User: The target is a transcriptional regulator of the BadM/Rrf2 family: MAITMKSEYAIKIMILIAVENKRVNAREIVKKCRERLPLEFAEKILADLARNGILHAYRGRGGGYELAKKLDEITVYDVVSSVDNPSDTIKCFVDINDKATSPESCTVNKIWESVLEKMQEILKSITLKELTEDYLARCQS
The starting minibinder has 73 residues: HPLFLRLLRMEDYEERRRIVRERIDSVLDRLERRSSGEEAKQIREFRAQVDRAFEKNPGGSFFAMLLAVALPD

Predicted complex (target, then binder):
């Protein structure tokens, strides 16, 4: 339901953190996000990103989140896979017709496998550095 | 990946959904024209699965964007 929204918000949150280039808390991120982003939802996304080593989380007063890796070492795939699983979405759609266990279903599976591999390739080919540079260029014009 | 980046930064989600759907249909139409027999039937079945995905997940624009870019030429 919100799986693809969570991935899009995660990407936007990471761009905001990259632009700030310092430790920020969830409230600061929500304040800077032009879209309405519930604080609780932002906190869940940030926790997932920290759990997966994309961010460092710091507890206590003055705590927050900061990048754990360089911008060119973080891909869109890393961000999306931390909060979602794009390959599971594809498998769910294919598995809906699991009653078709005949050889004819092999062709459909090969199409989905090819699409899945390309999807992963696309996500792995885009770094947070590229996204942040694109964001800054767009905001300047 | 210029198409993916363009779609990702769109704020009009209904327009993005329309563009994504049109691209998926266009690619599948071309693939079906270049295929015959069982392959063409399998492409039509794939399209049916994509149709269900759009109906089931109206907020699933991220998956649809990625699919639109990932489909072969």
């Amino acid at each position: 339901m919100a799986i693809t929204m969570k991935s899009e918000y995660a990407i936007k949150i990471m761009i905001l953190i990259a632009v700030e280039n310092k430790r920020v808390n969830a409230r600061e991120i929500v304040k800077k996000c032009r879209e309405r982003l519930p604080l609780e939802f932002a906190e869940k996304i940030l926790a997932d990103l920290a759990r997966n080593g994309i961010l460092h989380a710091y507890r206590g007063r003055g705590g927050g989140y900061e990048l754990a890796k360089k911008l060119d070492e973080i891909t869109v795939y890393d961000v999306v896979s931390s909060v979602d699983n794009p390959s599971d979405t594809i498998k769910c759609f294919v598995d809906i017709n699991d009653k078709a266990t005949s050889p004819e279903s092999c062709t459909v599976n090969k199409i989905w496998e090819s699409v899945l591999e390309k999807m992963q390739e696309i996500l792995k080919s885009i770094t947070l550095k590229e996204l942040t540079e694109d964001y800054l260029a767009r905001c300047q014009s | 990946h210029p198409l993916f980046l363009r779609l990702l930064r769109m704020e009009d989600y209904e327009e993005r959904r329309r563009i994504v759907r049109e691209r998926i249909d266009s690619v599948l139409d071309r693939l079906e024209r270049r295929s015959s027999g069982e392959e063409a039937k399998q492409i039509r079945e794939f399209r049916a699965q994509v149709d269900r995905a759009f109906e089931k997940n109206p907020g699933g624009s991220f998956f649809a964007m990625l699919l639109a870019v990932a489909l072969p030429d």
Where does it sit?

Advisor: Its fourth helix lies across a largely hydrophobic target surface that includes Ile11, Phe93, Met119 and Ile122, while its third meets target Ile111 and Trp112. Binder Arg9 and Arg16 form salt bridges with target Asp134 and Glu8, respectively. All structures and outcomes here are computed predictions, untested by experiment. Each mutant is compared with the parent, meaning the best design so far.

User: Where does the Phe63 to Asn mutant land relative to the parent?

Advisor: Phe63, in the binder's fourth helix, rests against target Thr89, Phe93 and Met119. The mutant is predicted to be on par, so the parent stays. The pose shifts and Asn63 keeps only the Thr89 contact, suggesting that the ring is dispensable.

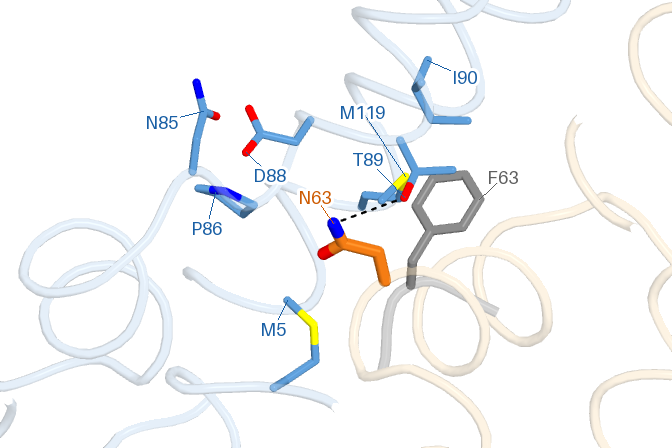
Binder Phe63 to Asn, with the old side chain gray, the new one orange and target residues, including Thr89, Ile90 and Met119, blue. Here and below, any dashes link polar atoms that lie close in one sampled model; the text counts only contacts that most of the models share.

User: Imagine a binder differing only by Ala64 to Pro. How would its affinity compare?

Advisor: Ala64, early in the fourth helix, has no steady target contact. Predicted affinity is higher, making this the parent. Pro64 and binder Asn57 now both touch target Phe93, and binder Leu67 reaches target Trp112. Proline's rigid ring may suit this spot by offering a nonpolar surface to the aromatic side chain.

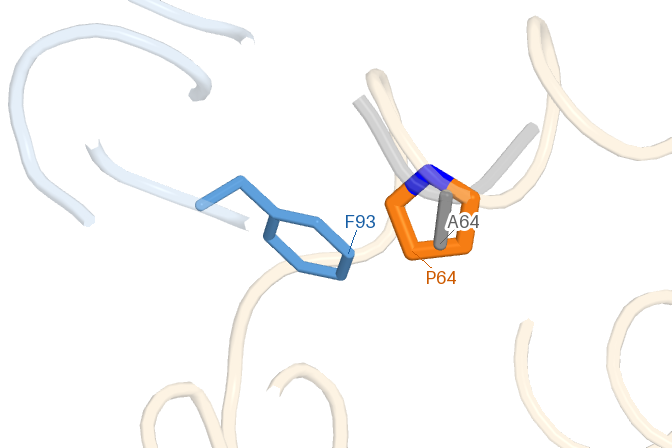
Binder Ala64 to Pro beside target Phe93.

User: What is your best estimate for Gly59 to Asn with Phe63 to Pro: stronger, weaker or preserved binding?

Advisor: Gly59, in a loop, has no steady partner, while Phe63 now touches target Ile90, Phe93, Trp112 and Met119. Binding strengthens, by this estimate, and both swaps carry forward. Pro63 meets target Met5, Thr89 and Phe93; Asn59 makes no steady contact. Proline often fits a helix's first turn and may steady it, though either swap could be responsible.

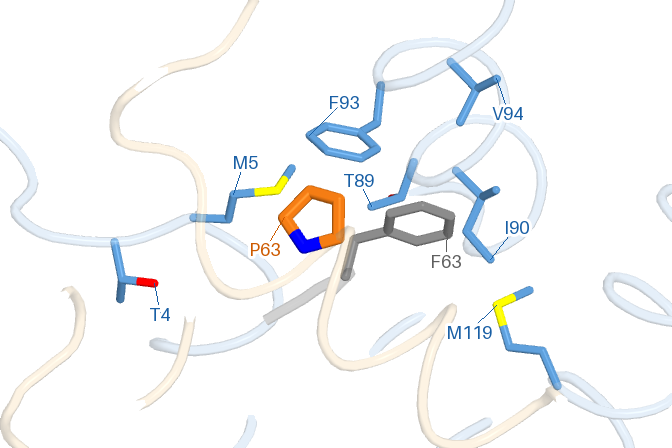
Binder Phe63 to Pro among target Met5, Thr89, Ile90 and Phe93.

User: Should I expect Leu8 to Ala with Tyr13 to Trp to boost binding?

Advisor: Leu8, in the first helix, touches target Glu8 and Ile11. Tyr13, in the second, lies against target Ile3, Thr4 and Glu8 and hydrogen-bonds to Lys12 and Glu35. No, expect a steep decline, so neither swap is kept. No reliable pose emerges, but alanine probably gives up packing, and tryptophan lacks tyrosine's hydroxyl.

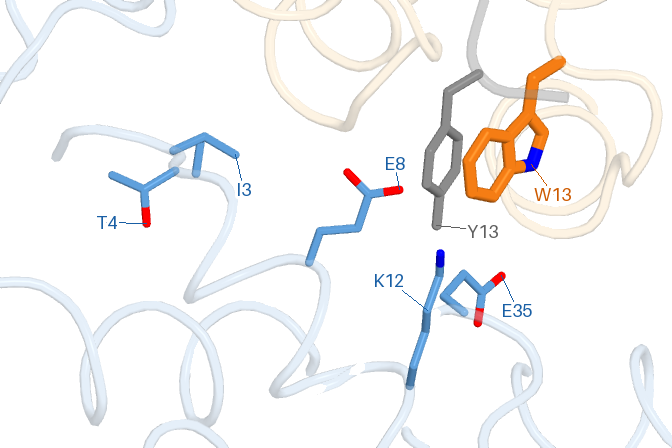
Binder Tyr13 to Trp near target Glu8, Lys12 and Glu35.

User: Does Ile19 to Val with Asn57 to Gly favour or disfavour binding?

Advisor: Ile19, in the second helix, has no steady target contact. Loop residue Asn57 touches target Phe93 and hydrogen-bonds to its backbone. The pair strongly disfavours predicted binding and is dropped. Neither new residue engages the target, and binder Tyr13 loses its hydrogen bond to target Glu35. Glycine may release a loop anchor, although valine could also disturb the binder's own packing.

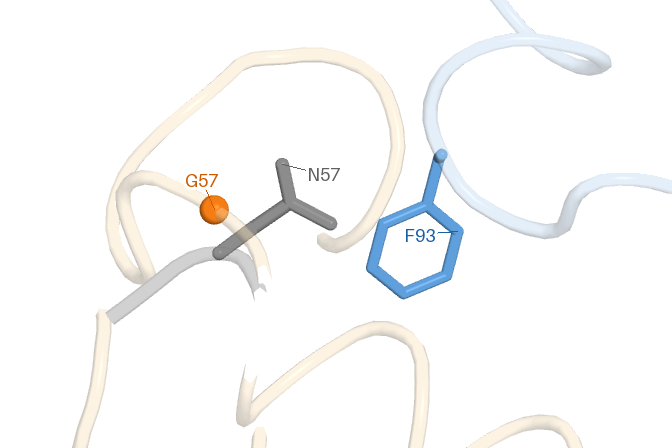
Binder Asn57 to Gly beside target Phe93.

User: Where does Arg16 to Asp land?

Advisor: Arg16, in the second helix, pairs with target Glu8, close to the positive Lys12. The mutant is predicted to fall far below the parent and is set aside. Its placement is uncertain, but replacing attraction to Glu8 with repulsion is a plausible cause.

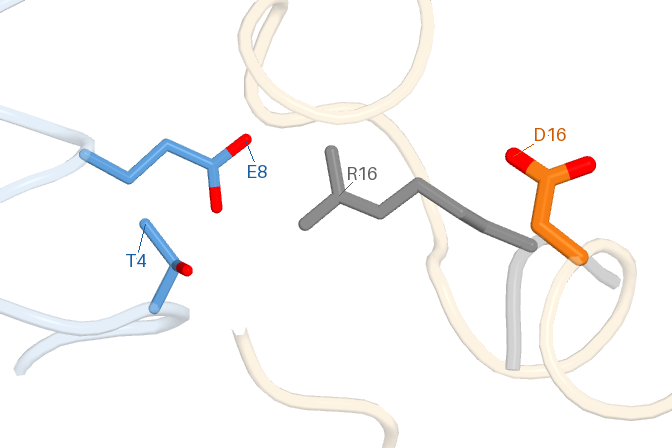
Binder Arg16 to Asp, laid onto the parent's pose, with target Thr4 and Glu8.

User: How would affinity compare with Phe4 to Tyr and Tyr13 to Phe?

Advisor: Phe4, in the first helix, nestles against target Val76, Leu123 and Ile126, while Tyr13 bonds to target Lys12 and Glu35. Computed affinity is much lower, and the parent stands. The binder adopts a different pose, with Tyr4 on target Ile122 and Ile126 and Phe13 on target Arg138. Adding a hydroxyl at a greasy site and removing one from a polar site could each hurt.

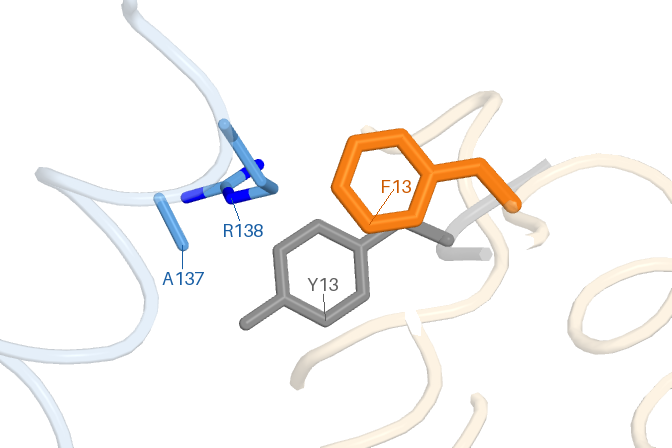
Binder Tyr13 to Phe near target Ala137 and Arg138, with the parent laid onto the new pose.

User: Would you estimate that Glu11 to Leu strengthens, weakens or preserves binding?

Advisor: Glu11, in a binder loop, forms a salt bridge with target Arg34. Binding weakens greatly, by this estimate, so glutamate stays. In a shifted pose, Leu11 touches target Arg34 and Glu35, but nonpolar contact apparently cannot replace the charge pair.

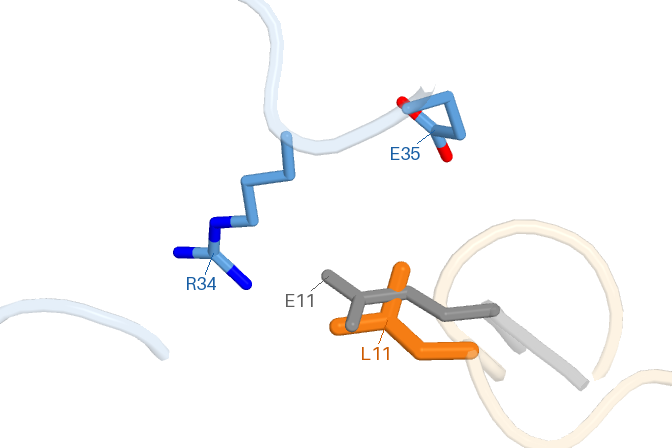
Binder Glu11 to Leu beside target Arg34 and Glu35.

User: Should I expect a boost from Arg52 to Tyr with Phe62 to Arg?

Advisor: Arg52, in the third helix, pairs with target Asp98. Phe62, in the fourth, sits against target Met5, Ser7, Glu8 and Ile11. No, expect a large decline; the parent remains. The pose shifts, Tyr52 only grazes target Ile96, and Arg62 touches target Thr4. Losing the salt bridge and the aromatic packing may both contribute.

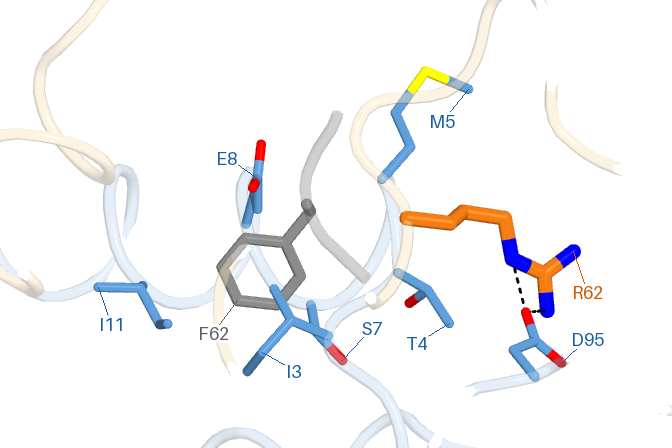
Binder Phe62 to Arg among target Thr4, Met5, Ser7, Glu8 and Ile11.

User: Comment on Leu8 to Asn with Gln49 to Tyr.

Advisor: Leu8 contacts target Glu8 and Ile11. Gln49, in the third helix, touches target Val94 and hydrogen-bonds to Trp112. The pair heavily disfavours modelled binding and is dropped. Asn8 merely brushes target Ile11 and Leu131, while Tyr49 meets Trp112 without the hydrogen bond. Asparagine may be too short and polar for its surroundings, but its effect is not isolated.

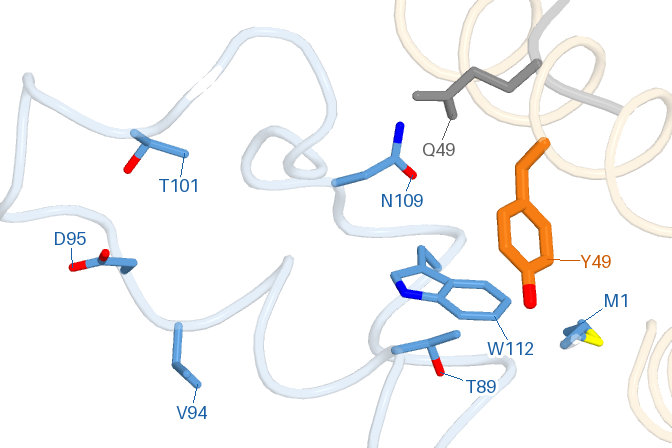
Binder Gln49 to Tyr near target Val94, Asn109 and Trp112.

User: Where does Arg52 to Lys land on its own?

Advisor: This replaces the arginine paired with target Asp98. It lands far below the parent in the predictions, so arginine stays. The pose shifts and Lys52 finds no steady partner. Positive charge alone seems insufficient; arginine's reach and forked tip may matter.

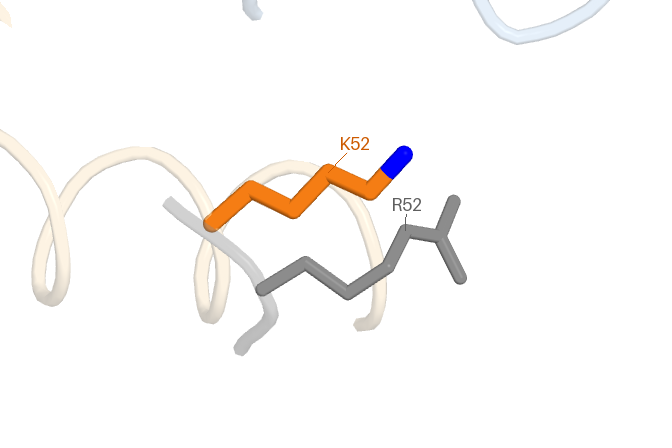
Binder Arg52 to Lys, with the parent laid onto the new pose.

User: Imagine Phe4 to Tyr with Arg9 to Asp. How would affinity compare?

Advisor: Phe4 contacts target Val76, Leu123 and Ile126. Arg9, on the same helix, pairs with target Asp134 and lies against Arg138. Expected affinity is far lower, and neither swap is kept. There is no dependable pose to interpret, though aspartate could repel Asp134 and tyrosine may suit the hydrophobic patch poorly.

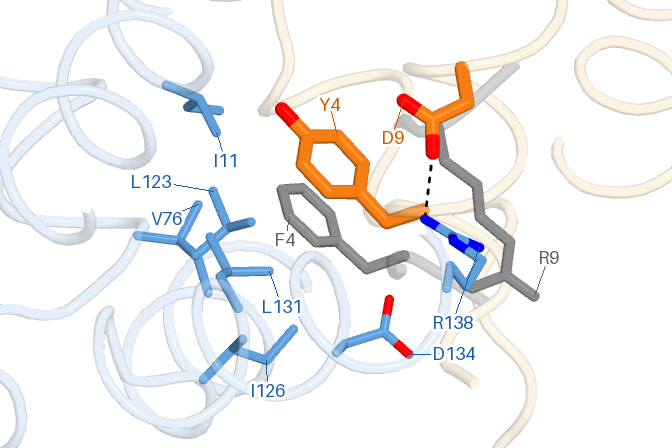
Binder Phe4 to Tyr and Arg9 to Asp, with target Val76, Leu123, Ile126, Asp134 and Arg138.

User: What is your estimate for Leu5 to Met with Phe62 to Met?

Advisor: Leu5, in the first helix, touches target Asp134, and Phe62 rests on target Met5, Ser7, Glu8 and Ile11. Predicted binding weakens sharply, leaving the parent in place. In a shifted pose, the binder's new Met5 adds target Leu131, but Met62 only skims its surroundings. A flexible chain may fill that site less well than a flat ring.

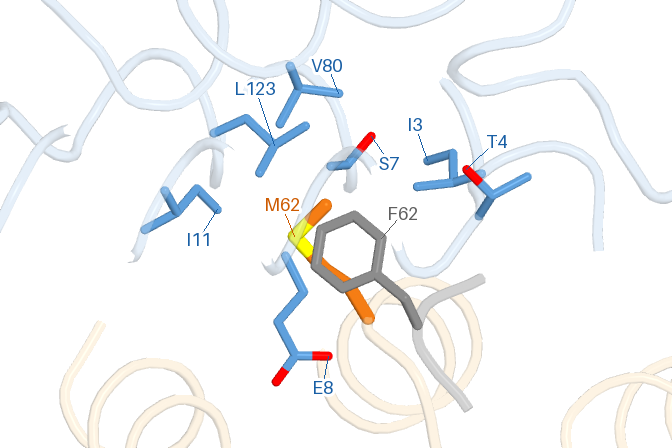
Binder Phe62 to Met among target Ser7, Glu8, Ile11 and Val80.

User: Should Tyr13 to Arg with Leu67 to Ile boost binding?

Advisor: Tyr13 bonds to target Lys12 and Glu35, and Leu67, in the fourth helix, touches target Trp112. No, expect about the same binding, so the parent stays. The pose shifts, Arg13 forms salt bridges with target Glu8 and Glu35 despite nearby Lys12, and Ile67 adds target Val115. These contacts may compensate for losing tyrosine.

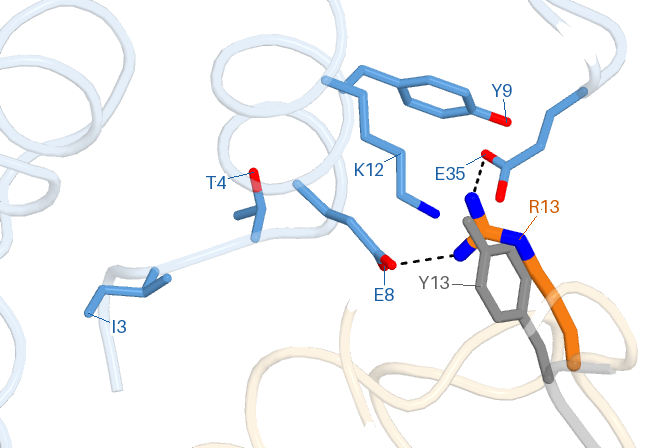
Binder Tyr13 to Arg near target Glu8, Lys12 and Glu35.

User: Does Leu8 to Met with Phe54 to Glu favour or disfavour binding?

Advisor: Leu8 touches target Glu8 and Ile11, while Phe54, in the third helix, leans on target Phe93. The pair is predicted to disfavour binding strongly and is dropped. The pose shifts, Met8 keeps only Ile11, and Glu54 has no steady contact. Binder Asn57 also leaves Phe93, so uncovering that ring may be part of the cost.

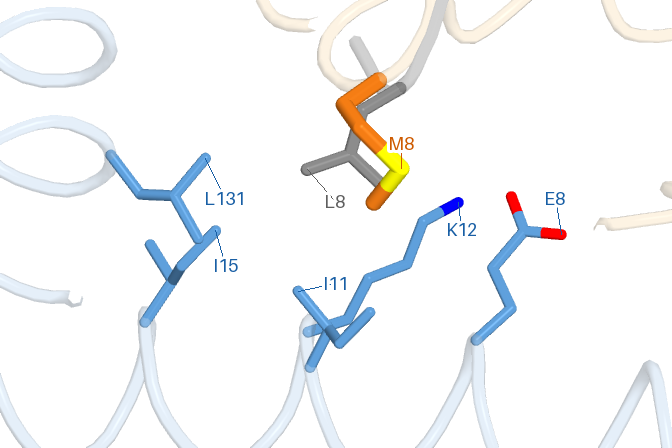
Binder Leu8 to Met near target Glu8, Ile11 and Leu131.

User: Where does Phe46 to Leu with Gly60 to Asp land?

Advisor: Phe46, in the third helix, contacts target Ile111, Trp112 and Val115; loop residue Gly60 has no steady partner. The mutant is predicted to land above the parent and replaces it. Leu46 retains Ile111 and Trp112, and Asp60 touches target Phe93. Binder Asn59 gains a hydrogen bond to the backbone of target Met1, and binder Leu71 reaches target Val115. Leucine may preserve enough packing while aspartate firms up the loop, but their contributions cannot be separated.

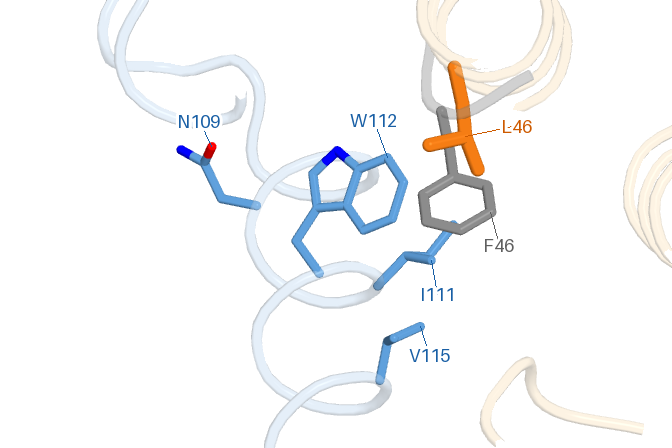
Binder Phe46 to Leu beside target Ile111, Trp112 and Val115.

User: How would affinity compare after Ser61 to His and Phe62 to Leu?

Advisor: Ser61 opens the fourth helix, sharing a backbone hydrogen bond with target Ile3. Phe62 still meets target Met5, Ser7, Glu8 and Ile11. Modelled affinity is lower, so the parent holds. His61 bonds to Ile3's backbone and touches target Thr4, but Leu62 makes only glancing contacts, again suggesting that the ring fits better.

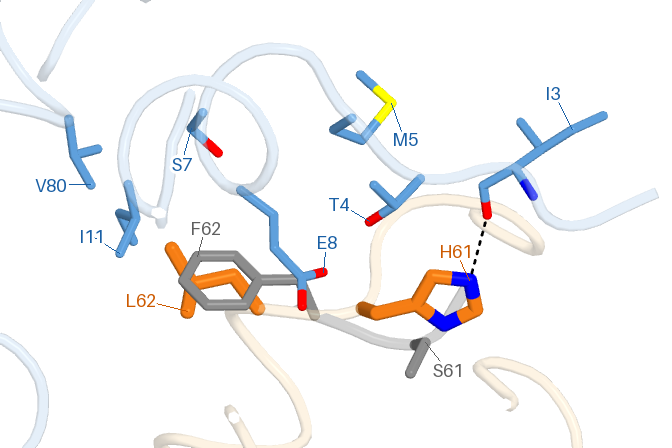
Binder Ser61 to His and Phe62 to Leu, with target Ile3, Thr4, Ser7 and Ile11.

User: Would Tyr13 to Phe with Pro63 to Phe strengthen, weaken or preserve binding?

Advisor: Tyr13 lies along target Ala2, Ile3 and Thr4 and bonds to Lys12 and Glu35. Pro63 touches target Met5, Thr89 and Phe93. Binding weakens greatly, by this estimate, and neither swap is kept. The pose shifts, Phe13 scarcely reaches target Glu8 and Lys12, and Phe63 meets target Thr89, Ile90 and Phe93. Losing the hydroxyl, proline's rigidity or both could explain it.

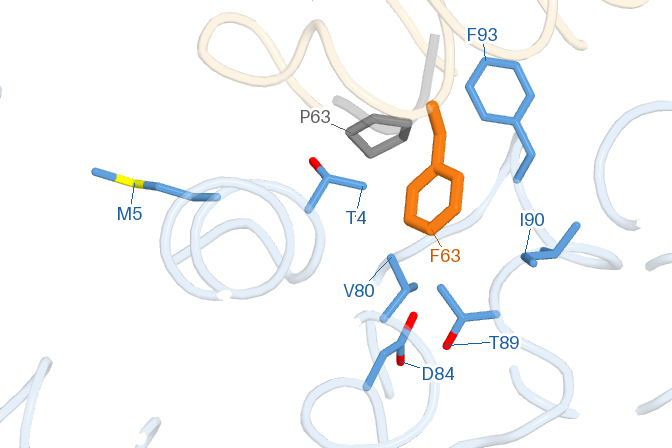
Binder Pro63 to Phe among target Met5, Thr89, Ile90 and Phe93.

User: Which design comes out best overall?

Advisor: The Phe46 to Leu and Gly60 to Asp mutant, which inherits Ala64 to Pro, Gly59 to Asn and Phe63 to Pro: HPLFLRLLRMEDYEERRRIVRERIDSVLDRLERRSSGEEAKQIRELRAQVDRAFEKNPNDSFPPMLLAVALPD
It is predicted to bind far better than the start, with a confidently modelled interface.

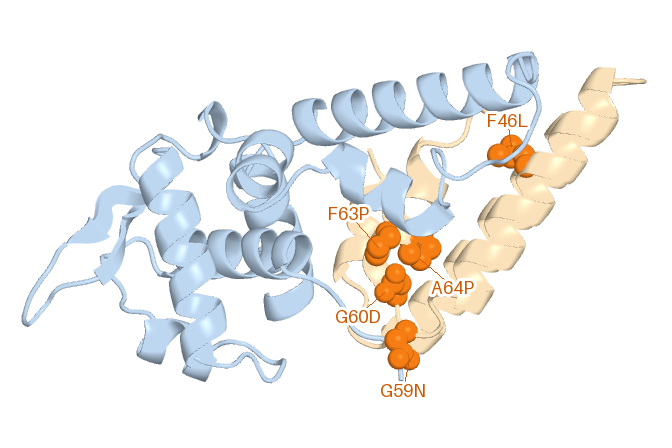
The whole final complex, with the target pale blue, the binder pale orange and side chains changed from the start as orange spheres.

User: What does this target want from a binder?

Advisor: The predictions favour hydrophobic packing by binder Phe4 on target Val76, Leu123 and Ile126, by binder Leu8 and Phe62 around target Ile11, and by binder Leu46 and Leu67 on target Trp112. They favour surrounding target Phe93 with binder Phe54, Asn57, Asp60 and the prolines at 63 and 64.

Single swaps support keeping binder Glu11 opposite target Arg34 and binder Arg16 opposite target Glu8. They also support binder Arg52, although its salt bridge is not among the final design's contacts. Binder position 13 seems to need a polar group that reaches target Glu35, as tyrosine and arginine do.

The predictions argue against removing or reversing those paired charges, and even against lysine at binder position 52. Less certainly, because the swaps come in pairs, they discourage polar groups at binder positions 4, 8 and 54, aspartate at 9, glycine at 57 and losing the aromatic ring at 62.